The target was a K Homology (KH) domain-containing protein from Candidatus Altarchaeales, and the sequence used may represent one domain of it. The site combined several helices, the edge and face of a β-sheet, and nearby loops, mixing hydrophobic patches with charged side chains. All structures and binding effects described here were predicted by computation, and none was measured at the bench.

Target sequence: MLPICNICAKTKVLCASCETKLKNEEISELDVKIAQMMYDFGKGEFGFEKAVDVGDFVVVLTQKEDIGKIIGPGGENLRKMEESVGTHIKIMGASSAEEMIYTLIFPANIVSTSRLYLADGRVIKKITINKNDVDKLKMDLHSIKKIVSNLLHTDVEIVVG

Starting binder, a nanobody (VHH): QVQLVESGGGLVQPGGSLRLSCAASGFTFSDYDMNWVRQPPGKGLEWVSGIVPNSKFITYADSVEGRFTIIRDNDKKMVYLQMTSLKTEDTAVYYCARYDFPFYSRDFYHEGQGTQVTVSS

The predicted pose of the binder on its target:
Amino acid sequence: MLPICNICAKTKVLCASCETKLKNEEISELDVKIAQMMYDFGKGEFGFEKAVDVGDFVVVLTQKEDIGKIIGPGGENLRKMEESVGTHIKIMGASSAEEMIYTLIFPANIVSTSRLYLADGRVIKKITINKNDVDKLKMDLHSIKKIVSNLLHTDVEIVVG
Amino acid sequence: QVQLVESGGGLVQPGGSLRLSCAASGFTFSDYDMNWVRQPPGKGLEWVSGIVPNSKFITYADSVEGRFTIIRDNDKKMVYLQMTSLKTEDTAVYYCARYDFPFYSRDFYHEGQGTQVTVSS
Repeated sequence: MLPICNICAKTKVLCASCETKLKNEEISELDVKIAQMMYDFGKGEFGFEKAVDVGDFVVVLTQKEDIGKIIGPGGENLRKMEESVGTHIKIMGASSAEEMIYTLIFPANIVSTSRLYLADGRVIKKITINKNDVDKLKMDLHSIKKIVSNLLHTDVEIVVG
Repeated sequence: QVQLVESGGGLVQPGGSLRLSCAASGFTFSDYDMNWVRQPPGKGLEWVSGIVPNSKFITYADSVEGRFTIIRDNDKKMVYLQMTSLKTEDTAVYYCARYDFPFYSRDFYHEGQGTQVTVSS
């Protein structure tokens, strides 16, 4: 369940396979750091998929059933990780791309959904939110876009209409 | 300020049913997802179910899927857990919880006093 193998998380030394994932940017230094700390709490019984630093805080994507285990009794596990990382950590539960986008843009309304055809031949899903809802967002649009691009495994772009 | 008051627990035989209720106050209820978590005897908290503000997305732990149903009523500021086909493993104190939507953090993991569910022959 961790983004690195349990041995690498336990020993704090990456094997060749995990080093290759890091070199290829399949995982980040942040992912490695969080995985090693999370192994200390859970010994591999729970984990997370990926983390992203949005500037003001770090978002950790995990299964909903693991959220409470990551937070720990009285929030102690999460607090220790925040101290080591140097910023606030917020946990997001993994779900469908549709649900995750809904939660990130709440309470904004989707005006339209369309396809955007890029010059390099890629086709991405363009989701337009109501411009009158932008001031209602719970975080700035840049942070939302960063979360979507790093944590959702779909080609989605969020724009204001 | 924020208050969550659980009720509806009790003693029930295996195979039985119960409906838990949670009354919420002190916050804009319709802005938050609501969750049920439980604490079995001698164990830590286990997430049971969650529901987003407009009820469009509902999720369950594997151990309760097909047996439990979460419902919210934003007008009454209530969340319910309809439990059926209860098993001895479902014995726990049940809490409703408000997490900071769209994220979970230690400062917003909030629960009430809980309600005891005991499933025993």

Residues were numbered sequentially along each chain, not by an antibody scheme. In the starting model, binder residues Val52, Asn54, Lys56 and Phe57 met the target helix bearing Glu98, Glu99 and Tyr102, while binder Trp47 and Thr59 reached target Lys64. The nanobody's third binding loop, CDR3, ran from target Thr103 across the sheet at Ile91 to the helix bearing Leu78. Each variant was made from, and compared with, the best design so far, called the working design.

The first variant, P102F, sharply reduced predicted binding. Binder Pro102 had rested against target Thr103, but with phenylalanine there the nanobody could not be placed reliably. Proline is compact and restricts the backbone, so a large aromatic replacement may have both crowded the site and loosened CDR3.

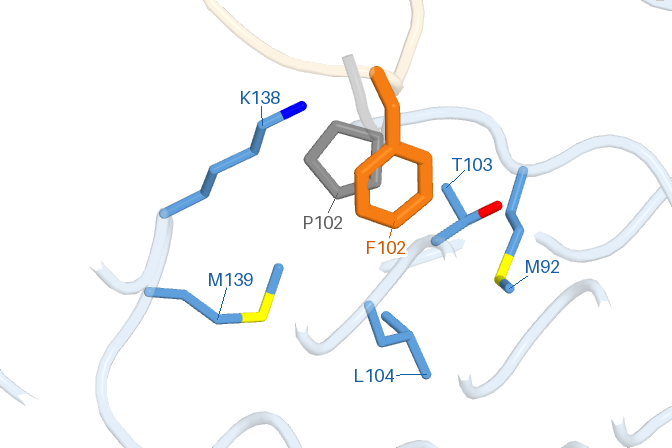
The P102F replacement, with the old side chain in gray, the new one in orange, and target Met92, Thr103, Leu104, Lys138 and Met139 in blue. These views use one predicted model apiece and draw its polar contacts as dashes; the discussion ignores those that don't recur across predictions.

With N54V, in the second binding loop (CDR2), predicted binding was reduced. Binder Asn54 had lain against target Tyr102 and hydrogen-bonded to it, whereas the variant's bound position was uncertain. Valine's side chain cannot form hydrogen bonds, a plausible reason for the loss.

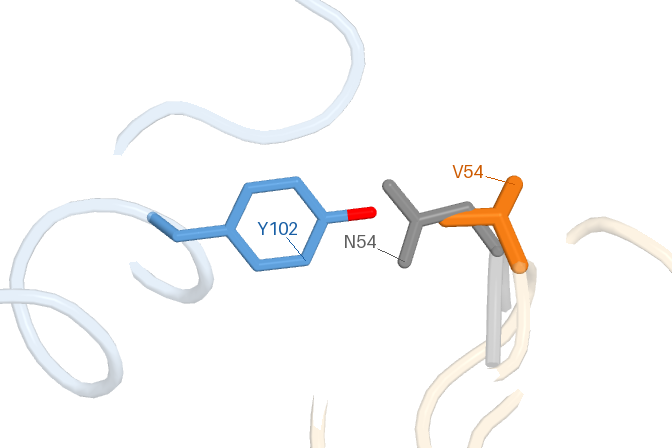
The binder's N54V replacement beside target Tyr102.

In the same loop, K56Q improved predicted binding and entered the working design. Binder Lys56 had formed a salt bridge with target Glu98, while the neutral glutamine only grazed target Tyr102. However, that tyrosine gained packing from binder Pro53 and a backbone hydrogen bond with binder Asn54. Surface salt bridges often contribute little, and giving this one up may have let the loop settle closer around the tyrosine.

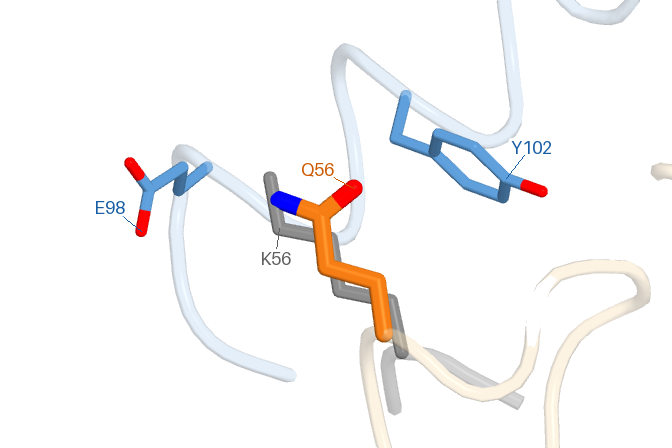
The K56Q replacement with target Glu98 and Tyr102.

The V52D replacement greatly reduced predicted binding. In the working design, binder Val52 sat against target Glu99 and Tyr102, and with aspartate no dependable complex emerged. A carboxylate there would probably have had to shed water while facing the like charge of the glutamate.

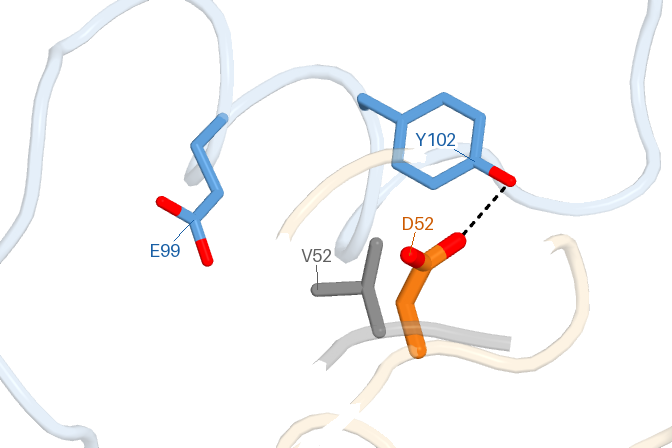
The V52D replacement with target Glu99 and Tyr102.

Back in CDR3, P102V reduced predicted binding. The valine kept proline's contact with target Thr103 and also reached target Leu104 and Met139. Meanwhile, binder Phe103 lost target Leu104, and binder Pro53 lost target Tyr102. The local gains seem to have come at the expense of the fit elsewhere.

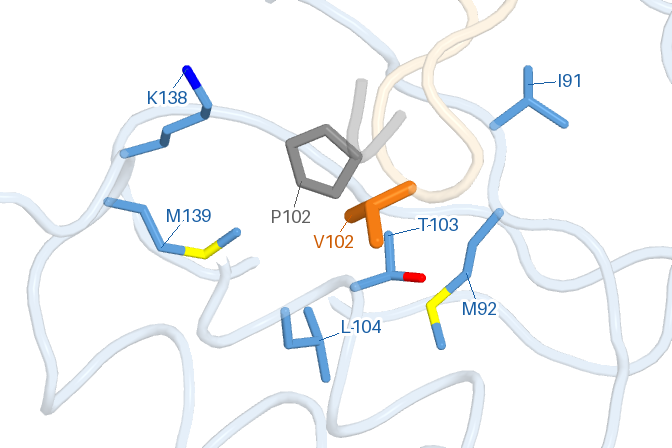
The P102V replacement among target residues including Thr103, Leu104 and Met139.

For P102H, at the same position, predicted binding was also reduced. Histidine still touched target Thr103, but binder Phe103 no longer reached target Ile147. Since aromatic, branched and polar replacements all fell short, proline's value probably lay in shaping the loop and positioning its neighbor.

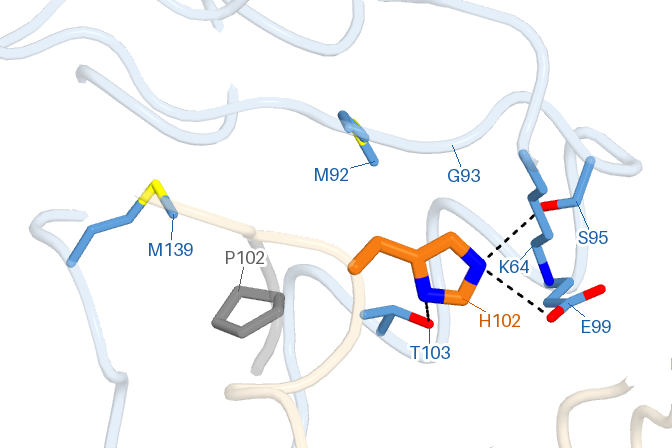
The P102H replacement among target residues including Met92, Glu99, Thr103 and Met139.

The next variant carried F57H, and its predicted binding was strongly reduced. Binder Phe57 had covered target Glu98, Glu99 and Tyr102, and the histidine variant had no well-defined placement. Although histidine is aromatic, its smaller, more polar ring may have been a poor partner for the tyrosine and the carbon stems of the glutamates.

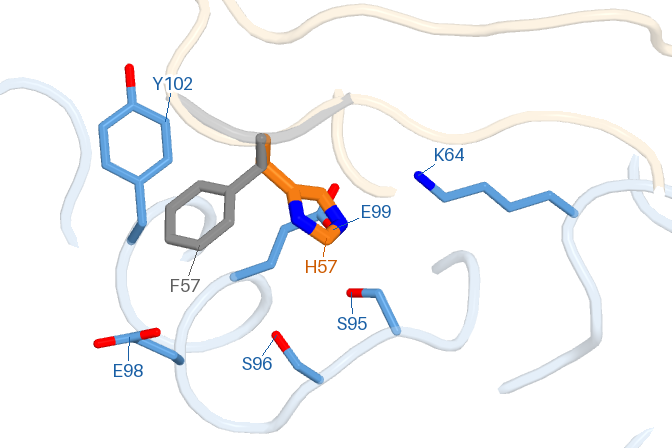
The F57H variant laid onto the earlier design's pose, near target Glu98, Glu99 and Tyr102.

Together, V52T/Q56I/P102R reduced predicted binding by a wide margin. Beforehand, binder Val52 had contacted target Glu99 and Tyr102, binder Gln56 had brushed that tyrosine, and binder Pro102 had met target Thr103. The new complex was too uncertain to interpret. Losing the proline was a reasonable suspect, given the earlier variants, but the three effects could not be separated.

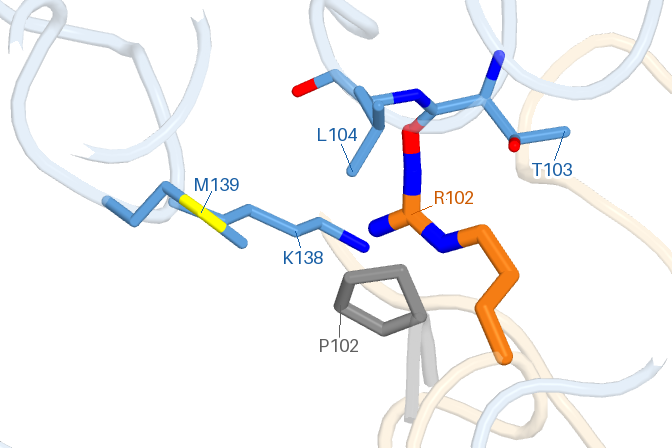
The P102R replacement with target Thr103, Leu104, Lys138 and Met139.

Another combination, P53S/S105T/R106P, left predicted binding greatly reduced. Binder Pro53 had leaned on target Tyr102 and Phe106, and binder Ser105 had skimmed target Ile71, Leu78 and Ile89. Binder Arg106 had stretched along target Gly75, Leu78 and Arg79 and formed a salt bridge with Glu82. No trustworthy arrangement was found for the variant. Removing a proline from one loop and adding one to another could have reshaped both, though no single replacement could be blamed.

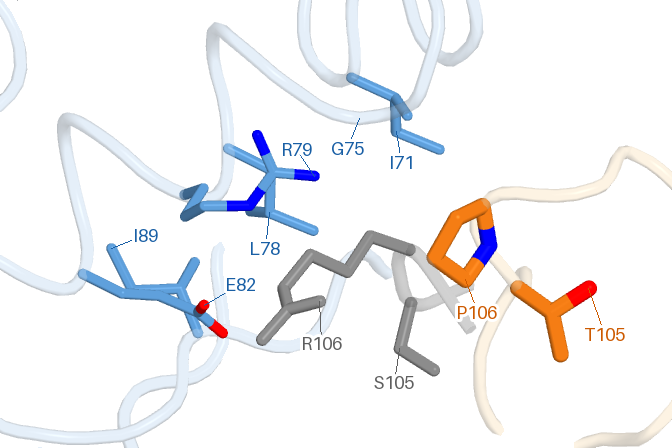
The R106P and S105T replacements with target Ile71, Gly75, Leu78, Arg79, Glu82 and Ile89.

With F103L, in CDR3, predicted binding was improved, and this variant became the working design. Binder Phe103 had occupied a largely hydrophobic pocket formed by target Phe57, Val59, Lys90, Ile91, Met92, Leu104, Met139 and Ile147. Leucine gave up target Ile91, Leu104 and Ile147 and kept the rest, so the contacts alone did not explain the gain. The smaller hydrophobic side chain may have fitted with less strain.

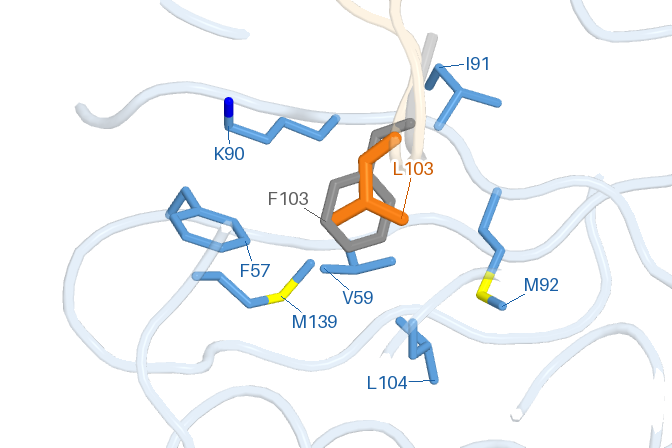
The F103L replacement among target Phe57, Val59, Lys90, Ile91, Met92, Leu104 and Met139.

As a single replacement, V52T sharply reduced predicted binding. Threonine kept valine's contact with target Tyr102 but lost the one with Glu99. The two side chains are nearly the same shape, with a hydroxyl in place of a methyl, and this modest change in packing did not readily account for so large an effect.

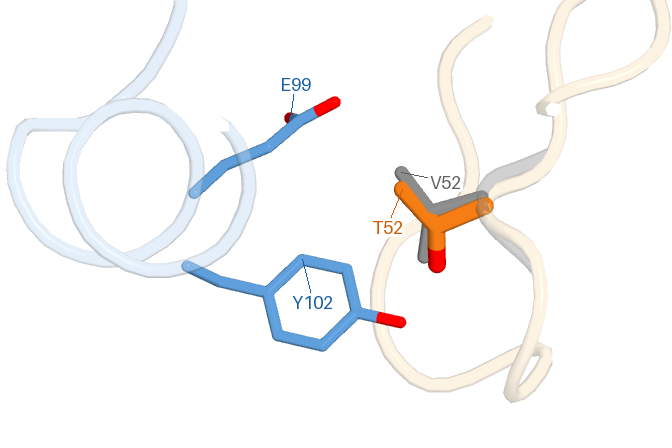
The V52T replacement with target Glu99 and Tyr102.

The combination V52T/R106G/F108G improved predicted binding, and all three replacements passed into the working design. This time binder Thr52 touched both target Glu99 and Tyr102. Binder Gly106 lacked arginine's salt bridge to target Glu82 and made only glancing contact with target Ile71, Gly74, Gly75 and Leu78. Binder position 108 had no lasting contact with the target before or after. Because V52T alone had been unfavorable, one or both glycines presumably compensated, perhaps by letting CDR3 relax and the nanobody reseat. Their separate contributions remained unknown.

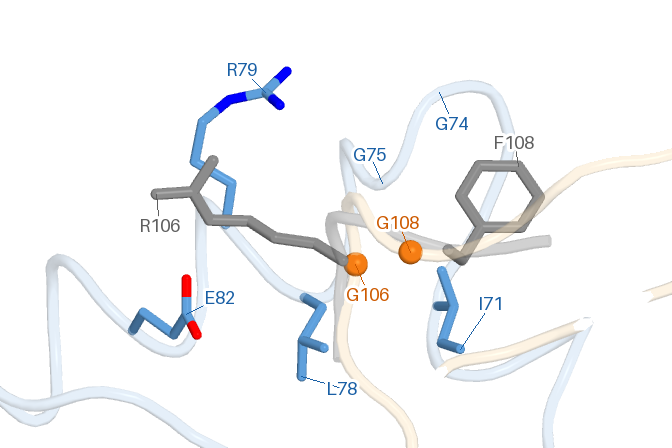
The R106G and F108G replacements with target Ile71, Gly74, Gly75, Leu78, Arg79 and Glu82.

In the first binding loop, D31P strongly reduced predicted binding. Binder Asp31 had only brushed target Phe106 and Lys138, yet the proline variant could not be positioned with any certainty. Such light contacts explained little, and proline may instead have forced an unsuitable backbone shape on the loop.

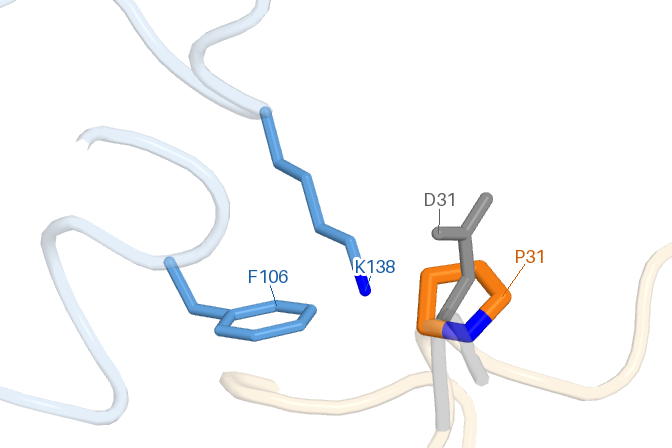
The D31P replacement with target Phe106 and Lys138.

When F57K was introduced, predicted binding was greatly reduced. The binder lost the ring that had lain across target Glu98, Glu99 and Tyr102, and no convincing complex remained. Lysine might seem a natural partner for the glutamates, but the result suggested, as histidine had, that nonpolar packing mattered more here.

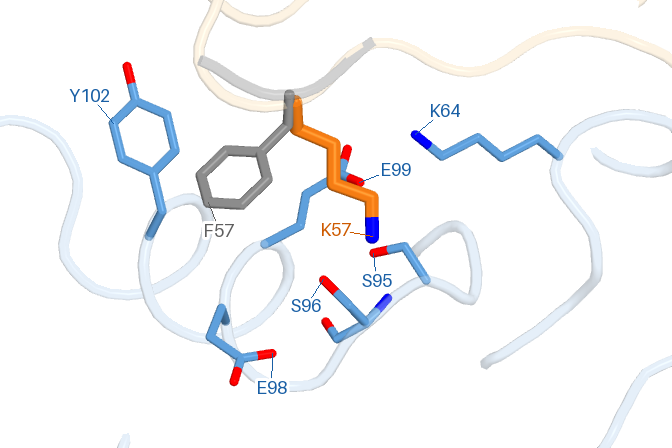
The F57K variant laid onto the earlier design's pose, near target Glu98, Glu99 and Tyr102.

The variant F57G/Y99F/S105T showed much reduced predicted binding. Glycine removed the binder's ring from target Glu98, Glu99 and Tyr102. Binder Tyr99, which had rested on target Ile71, lost its hydroxyl, and binder Ser105, lightly touching target Ile71 and Leu78, gained a methyl. The resulting placement was unreliable. The missing ring was a likely cause, in line with the other replacements at that position, although its share was not isolated.

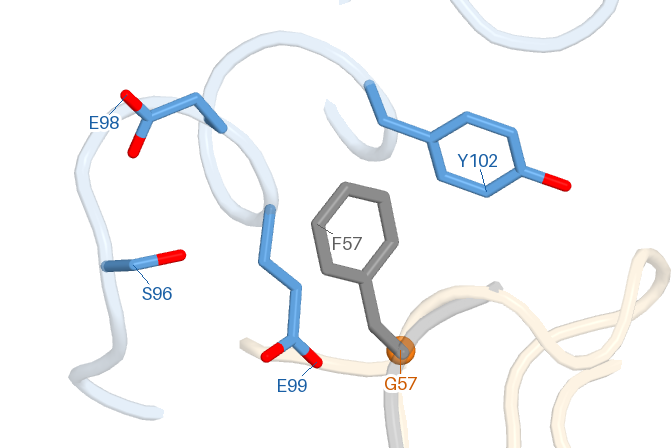
The F57G replacement, with the variant laid onto the earlier design's pose, near target Ser96, Glu98, Glu99 and Tyr102.

The best design overall therefore carried V52T/K56Q/F103L/R106G/F108G. Its predicted binding was greatly improved over the start, and its interface was modelled with confidence.

Final sequence: QVQLVESGGGLVQPGGSLRLSCAASGFTFSDYDMNWVRQPPGKGLEWVSGITPNSQFITYADSVEGRFTIIRDNDKKMVYLQMTSLKTEDTAVYYCARYDFPLYSGDGYHEGQGTQVTVSS

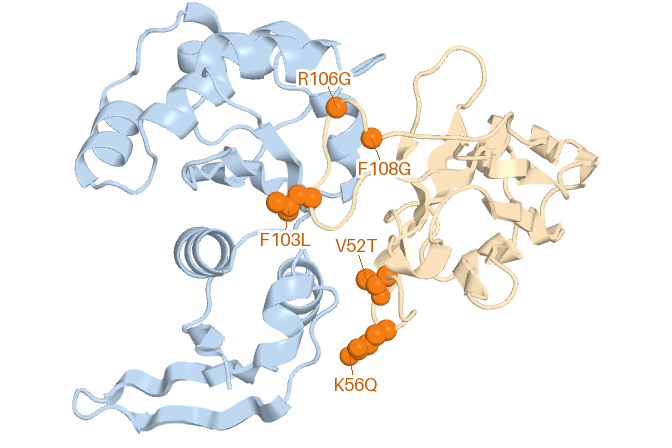
The whole final complex, with the target in pale blue, the binder in pale orange, and the side chains that differ from the start as orange spheres.

For this target, the predictions favored a close fit around the helix bearing its Tyr102. On the binder, that meant a nonpolar aromatic ring at position 57, a hydrogen-bonding asparagine at 54, and neutral glutamine over lysine at 56. Position 52 suited a small, uncharged, branched side chain, with threonine favored only alongside the glycines at 106 and 108. In CDR3, the models preferred a rigid proline at 102 and leucine over phenylalanine at 103, facing the hydrophobic pocket.

Other binder residues supported the modelled interface without being varied individually. Trp47 and Thr59 held target Lys64, binder Pro53 and Phe101 met target Phe106, binder Tyr99 lay on target Ile71, and binder Tyr104 paired its backbone with that of target Ile91. The predictions argued against a negative charge at binder position 52, valine at 54, polar or charged side chains at 57, adding proline at 31 and removing it at 102. Neither starting salt bridge remained in the best design, which suggested that snug packing and suitable loop shape counted for more than charge pairing at this site.